Interviewer: A tryptophan on one of the target's helices stands out at this site. The target is UDP-glucose 4-epimerase from Candidatus Terasakiella magnetica, possibly just one domain, and the design is a 71-residue minibinder.

Target: MFSVNLNALAECLDWSVQNGVKQFVYTSSGGIYGSGGNAFFEDDLLTVEGPLGYYLASKRCGELLVENYSKLMNVIILRPFFIYGKEQRADMLIPRLINKVRHHEPINLSGENGLKINPIHVSDAVRAMKSCLDLETSEKINLAGEEIMSLREIGNKIGQVLHKEPVFELDEQTANNDLIADITKMKTMLVKPEIIFKSAIEEFK

Starting binder: MSEESLEAAFRALDEAADEFEREAEDSPDSADANMLRDVRWALRELQKALEESGFRIYISPGGGVIVVVPN

In silico complex, binder last:
């Protein structure tokens, strides 16, 4: 798995140099920061830990490989966090939460408020990815939304739109750590998010 | 170096991503598993949006790679 994945990435990079590639964009993951209470900045130290440790390790190794090609071409490393939208699979985070509120099923919270995230709407994510194609310097950029919300806040906003009271269940034994991206660099260099979460949820009605 | 070699590398990246998603079934509520699926979906949406660009653009949604070549 690792050797096949890294060899394939190296082949893409070599091909790109030999063919005069304008931009090479590599999507990493916001998960490589680890988790914590403060927003992550692109210059923060990386911790490759979690349930998908091999996936995160592959992304960390991929970043290192891609970074070494920055002397030969423009490389953009995107670190996506949560992305959501109407056409997303029903078993993804936001669609799952919407279905739970719709059907009066409990949302599990680690602690009083649950995980804090700043998910980005897929239309804003696509705009940001397109904007990477115009960059003329190698960069590392977080990809996330403007609104930092706990799962309790997300559930409440969904409930307001659906006119249903969300149900919450506290799980004190689950240690969920926040996954918040600072998006100053994305807003400065790529795009400012346009979609408001509550407005986006109207599309799921 | 042919486009065939790039496409073969993209298939290998996509197969690796499929294996990561299968591994994610052991931790279905994992934030990392969700974000993996999210970015693969967003890259497919990008492919749809870029069909008429003035550049040759190659996207591997599974591998998380976008390559832009001037015409």
């Amino acid at each position: 798995m690792f050797s096949v994945n890294l060899n394939a990435l190296a082949e893409c990079l070599d091909w790109s140099v030999q063919n005069g590639v304008k931009q090479f964009v590599y999507t990493s993951s916001g998960g490589i920061y680890g988790s914590g209470g403060n927003a992550f900045f692109e210059d923060d130290l990386l911790t490759v830990e979690g349930p998908l440790g091999y996936y995160l390790a592959s992304k960390r190794c991929g970043e290192l490989l891609v970074e070494n090609y920055s002397k030969l071409m423009n490389v953009i490393i995107l670190r996506p966090f949560f992305i959501y939208g109407k056409e997303q699979r029903a078993d993804m985070l936001i669609p799952r939460l919407i279905n739970k509120v719709r059907h009066h099923e409990p949302i599990n919270l680690s602690g009083e408020n649950g995980l804090k995230i700043n998910p980005i709407h897929v239309s804003d994510a696509v705009r940001a990815m397109k904007s990477c194609l115009d960059l003329e310097t190698s960069e590392k950029i977080n990809l996330a939304g403007e609104e930092i919300m706990s799962l309790r806040e997300i559930g409440n906003k969904i409930g307001q739109v659906l006119h249903k009271e969300p149900v919450f269940e506290l799980d004190e034994q689950t240690a969920n750590n926040d996954l918040i991206a600072d998006i100053t660099k994305m807003k400065t260099m790529l795009v400012k998010p346009e979609i408001i979460f509550k407005s986006a949820i109207e599309e799921f009605k | 170096m042919s486009e065939e070699s790039l496409e073969a590398a993209f298939r290998a990246l996509d197969e690796a991503a499929d294996e990561f998603e299968r591994e994610a079934e052991d931790s279905p509520d994992s934030a990392d598993a969700n974000m993996l699926r999210d970015v693969r979906w967003a890259l497919r949406e990008l492919q749809k949006a870029l069909e008429e660009s003035g550049f040759r653009i190659y996207i591997s949604p599974g591998g998380g790679v976008i390559v832009v070549v001037p015409n």

How do they meet?

Designer: The binder's N-terminus and first helix lie against that tryptophan, target W15. Its second helix runs past target F82 and I83, and one strand pairs with the target's strand around V25. All structures here come from modelling, and all binding effects are predictions drawn from them, not measurements.

Interviewer: Swaps are always in the binder. What does R37→F/V67→G do?

Designer: Predicted binding is essentially unchanged. F37 replaces a like-charge approach to target R89 with packing, while G67 gives up valine's packing on target V21 and F24. A gain and a loss may cancel.

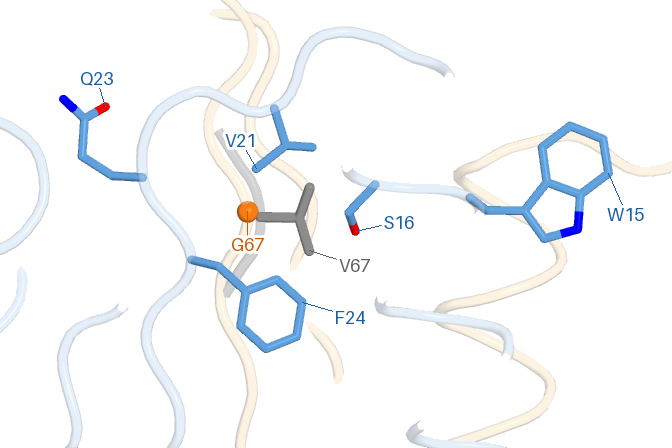
V67→G near target V21, Q23 and F24, with old side chains gray, new ones orange and target residues blue. These views use one predicted model apiece and draw its polar contacts as dashes; some don't hold up in repeat predictions, and the text doesn't count them.

Interviewer: And E3→L/S5→V/L36→K/G63→K?

Designer: That mutant is computed to be strongly unfavorable. L3 packs on target W15 and K63 makes a backbone hydrogen bond to target K59, but binder S2 loses its bond to W15. K36 puts a charge against target Y55, a plausible cost, though no swap is isolated.

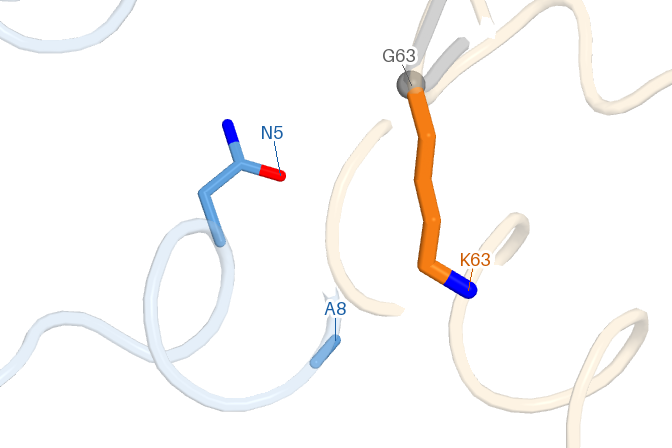
G63→K, with target N5 and A8 drawn.

Interviewer: What about L36→F alone?

Designer: Predicted binding is improved. Both side chains pack on target Y55, but an aromatic ring probably offers the tyrosine a broader surface. Elsewhere, binder R37 gains a salt bridge to target D91, while binder E21 loses one to target R89. This becomes the baseline.

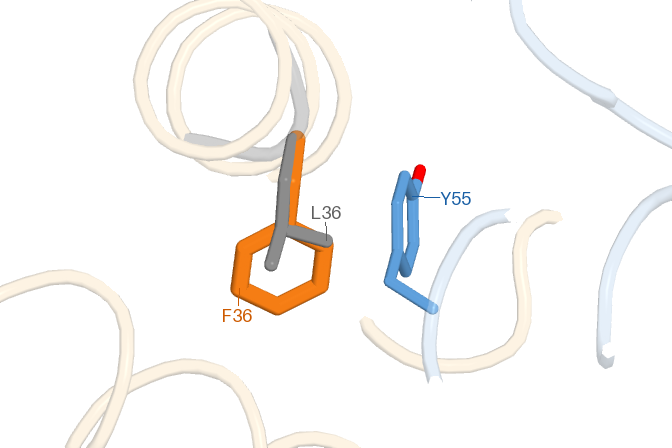
L36→F beside target Y55.

Interviewer: How does A16→D/D38→E compare?

Designer: It leaves predicted binding about the same, so the baseline stays. D16 only grazes target N5, where alanine packed. The longer E38 drops the hydrogen bond to target Q88, but keeps the one to the I83 backbone and adds packing on F82.

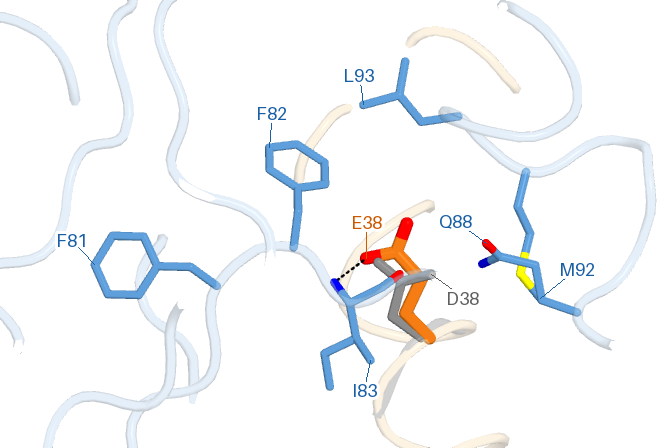
D38→E among target F82, I83 and Q88.

Interviewer: Take E23→I/A31→P/V39→T/W41→F.

Designer: The combination is computed to be favorable, and all of it carries forward. P31 settles on target L179, and I23 brushes target L52. T39 keeps valine's contacts with target T27 and P80. The smaller F41 releases target I83 and Y84 but still covers G85, E87, Q88 and V122. No single swap can take the credit.

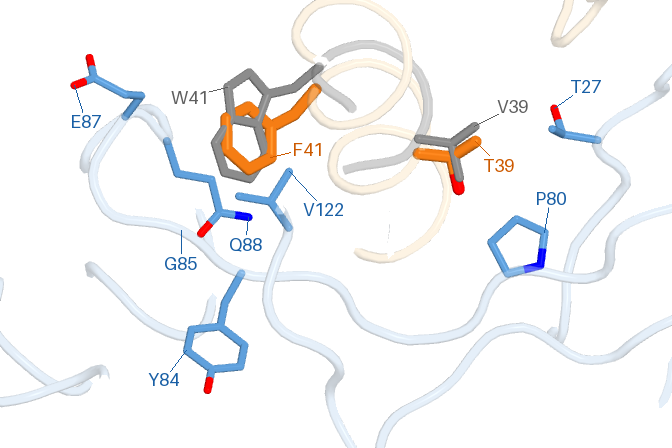
W41→F and V39→T with target T27, P80, Q88 and V122.

Interviewer: What happens with E3→S/F20→M/E25→Y/S30→W?

Designer: Predicted binding is greatly reduced. S3 loosens the contact with target W15, and Y25 forfeits the salt bridge glutamate makes to target R89. M20 still meets target Y54 and Y55, without a ring. Those changes apparently outweigh W30's new packing on target P51 and L52.

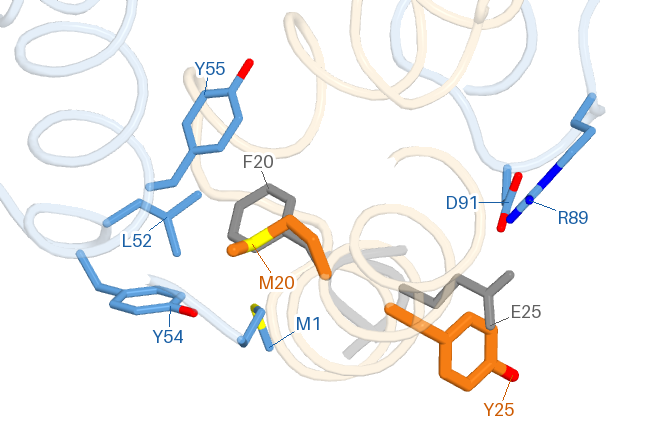
F20→M and E25→Y near target Y54, Y55 and R89.

Interviewer: And F20→M/M35→A/G64→D/V65→I?

Designer: This is computed to be highly unfavorable. D64 gains a salt bridge to target K59, and I65 reaches target L9 and C12. However, M20 loses target Y54, and A35 is too short to keep methionine's contacts with target G30, F81 and F82. Emptying that hydrophobic spot is one likely cost.

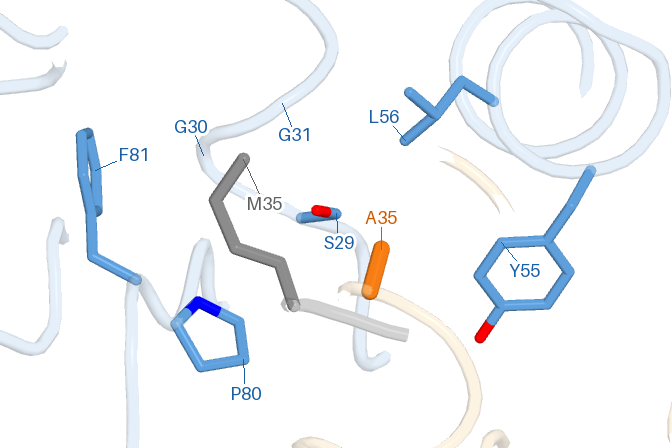
M35→A near target G30, Y55 and F81.

Interviewer: How does M1→L/L13→W/F36→Q/L43→H fare?

Designer: Predicted binding is sharply reduced. L1 stays on target W15, and W13 spreads onto target L9 and C12. Q36 still touches target Y55, while H43 hydrogen-bonds to target T27 but leaves M129. Polar groups in these formerly nonpolar positions may be costly, as may the tryptophan's bulk.

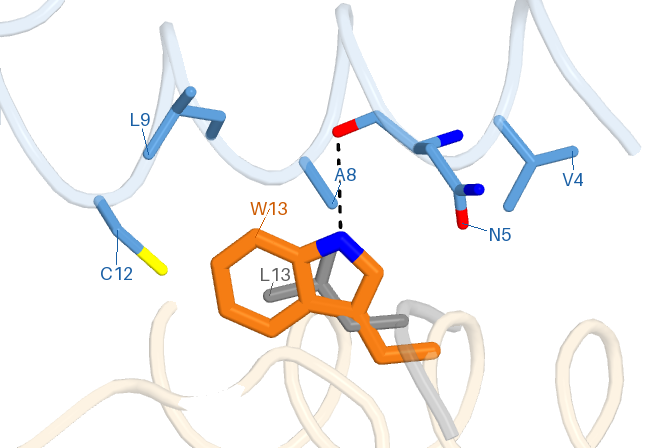
L13→W against target N5, A8, L9 and C12.

Interviewer: What of S5→E/P31→A/G54→N/V69→P?

Designer: There is no real change in predicted binding. E5 and N54 make no lasting target contact, A31 trades target L179 for F82, and P69 leaves target W15. Proline at binder position 31 therefore seems dispensable.

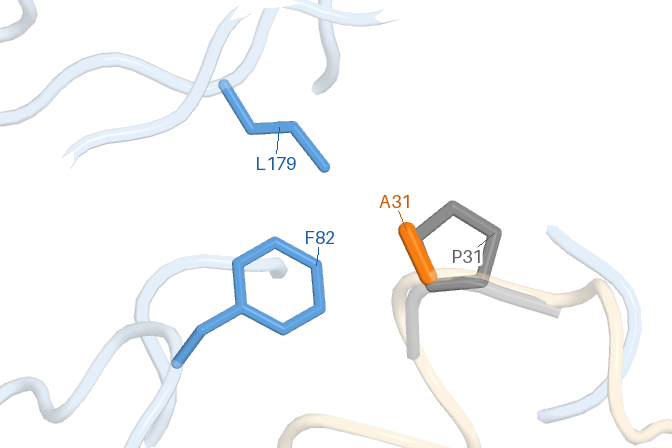
P31→A with target F82 and L179.

Interviewer: Consider A12→H/D38→N/F41→N/V65→R.

Designer: The set is computed to be very unfavorable, and no reliable bound arrangement emerges, so the new contacts are unknown. It alters D38's hydrogen-bonding group, removes the F41 ring and puts a charge where valine packed on target F24. Any of these could contribute.

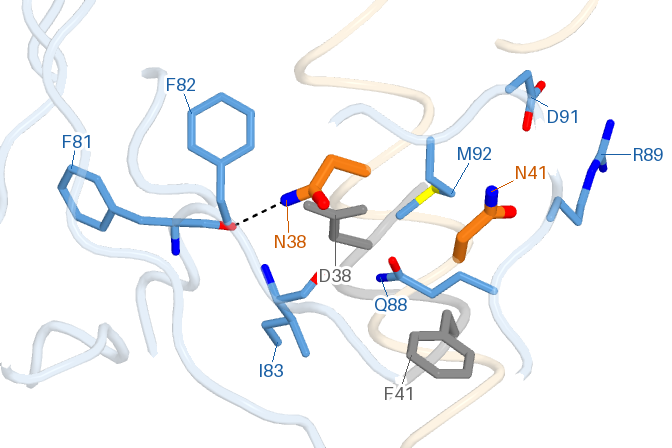
D38→N and F41→N, with target F82, I83 and Q88 drawn.

Interviewer: And T39→Y/F41→Y/L50→W/V65→F?

Designer: Predicted binding is much reduced. Y41 keeps phenylalanine's contacts, while Y39 adds target K59, W50 adds target L133, and F65 adds target L9, C12 and Y26. Binder L43 loses target T27. Crowding is possible, but the contacts don't explain so large a drop.

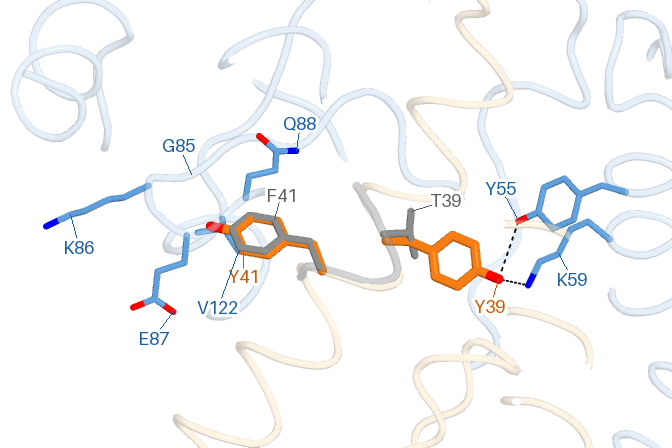
F41→Y and T39→Y near target K59, Q88 and V122.

Interviewer: What does F20→L/F55→R give?

Designer: Predicted binding is improved, and this is the new baseline. L20 keeps target Y55 and exchanges Y54 for L52. Binder position 55, previously without a stable contact, now forms a salt bridge to target D134. That charge pairing is an attractive explanation, but the swaps aren't separated.

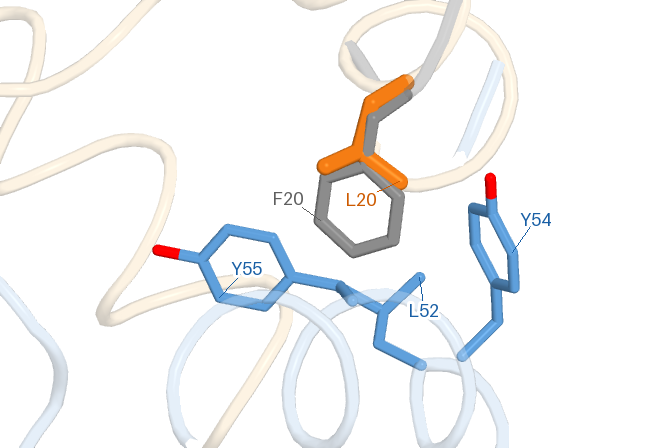
F20→L beside target L52, Y54 and Y55.

Interviewer: How about D38→V/P70→T?

Designer: The pair is computed to be strongly unfavorable. V38 packs on target F82, I83 and M92, but cannot hydrogen-bond to the I83 backbone or Q88. T70 gains a bond to the target G20 backbone. Since glutamate at binder position 38 keeps the I83 bond and is tolerated, I suspect that loss matters, though T70 may share responsibility.

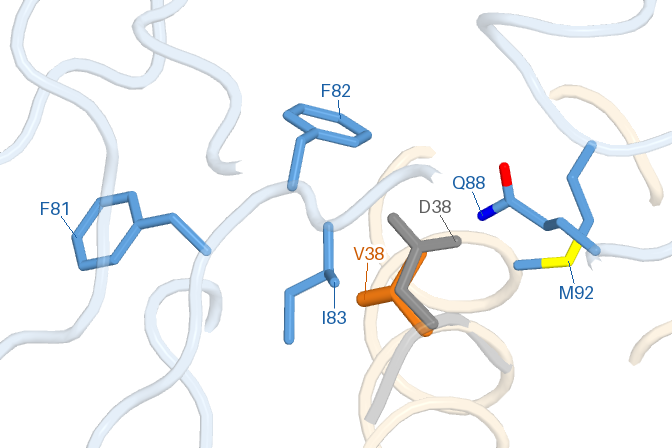
D38→V among target F82, I83, Q88 and M92.

Interviewer: And S2→T/Y58→F?

Designer: Predicted binding is effectively unchanged. T2 retains the bond to target W15, which uses the binder's backbone, and neither ring at binder position 58 settles on the target.

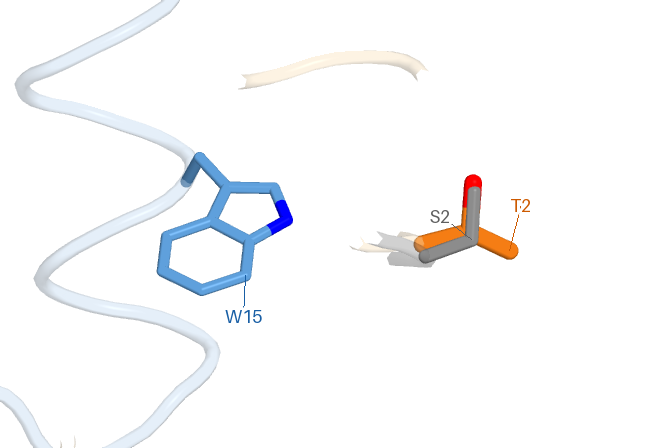
S2→T next to target W15.

Interviewer: Y58→F by itself?

Designer: It is computed to be about neutral. Binder F41 picks up target Y84, but the deleted hydroxyl has no steady target partner to lose.

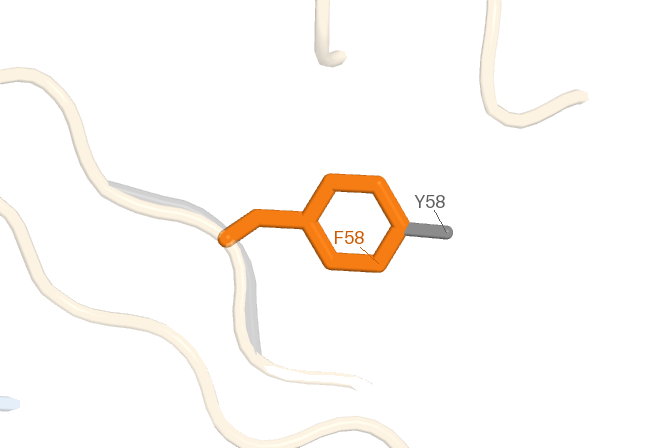
Y58→F, with no target residue close enough to draw.

Interviewer: What about L13→M/L43→T?

Designer: Predicted binding stays about level. M13 keeps target A8 but loses N5, and the shorter T43 leaves target T27 and only skims M129. Both positions seem to have some latitude.

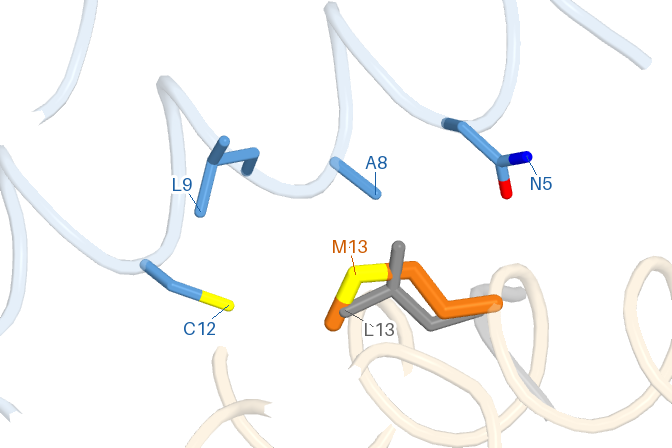
L13→M near target N5, A8, L9 and C12.

Interviewer: Which design comes out best?

Designer: The baseline carrying F20→L/E23→I/A31→P/L36→F/V39→T/W41→F/F55→R. Its predicted binding is greatly improved over the start, and its interface is modelled with confidence.

Final binder: MSEESLEAAFRALDEAADELERIAEDSPDSPDANMFRDTRFALRELQKALEESGRRIYISPGGGVIVVVPN

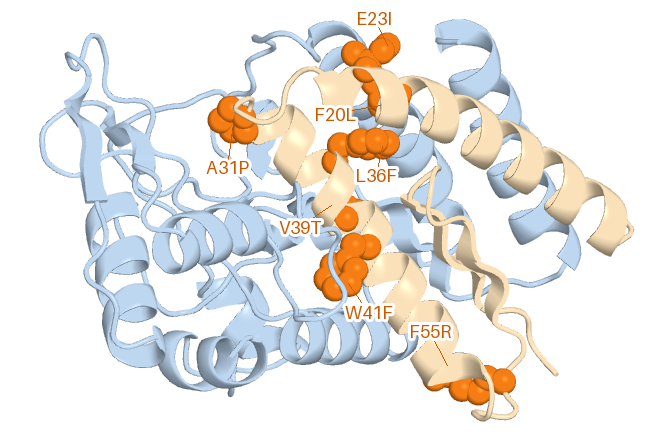
The final complex, with the target pale blue, the binder pale orange and side chains that differ from the start as orange spheres.

Interviewer: So what does this target want from a binder?

Designer: The predictions favor a largely nonpolar interface with well-placed polar partners. The clearest evidence is for phenylalanine at binder position 36, against target Y55. Grouped swaps suggest leucine at binder 20 beside it, methionine at 35 against target F81 and F82, and phenylalanine at 41 over target Q88 and V122. They also point to an acidic residue at binder 38, bonding to the target I83 backbone, glutamate at 25 for target R89, and arginine at 55 for target D134. The best model keeps the binder's N-terminus on target W15, and binder G64, I66 and V68 paired with the target strand.

The predictions disfavor mutants that put polar side chains at binder 36, shrink 35, remove the carboxylate at 38 or add large rings at 39, 50 and 65 together, although each of those results involves several swaps. Extra contacts alone do not ensure better predicted binding.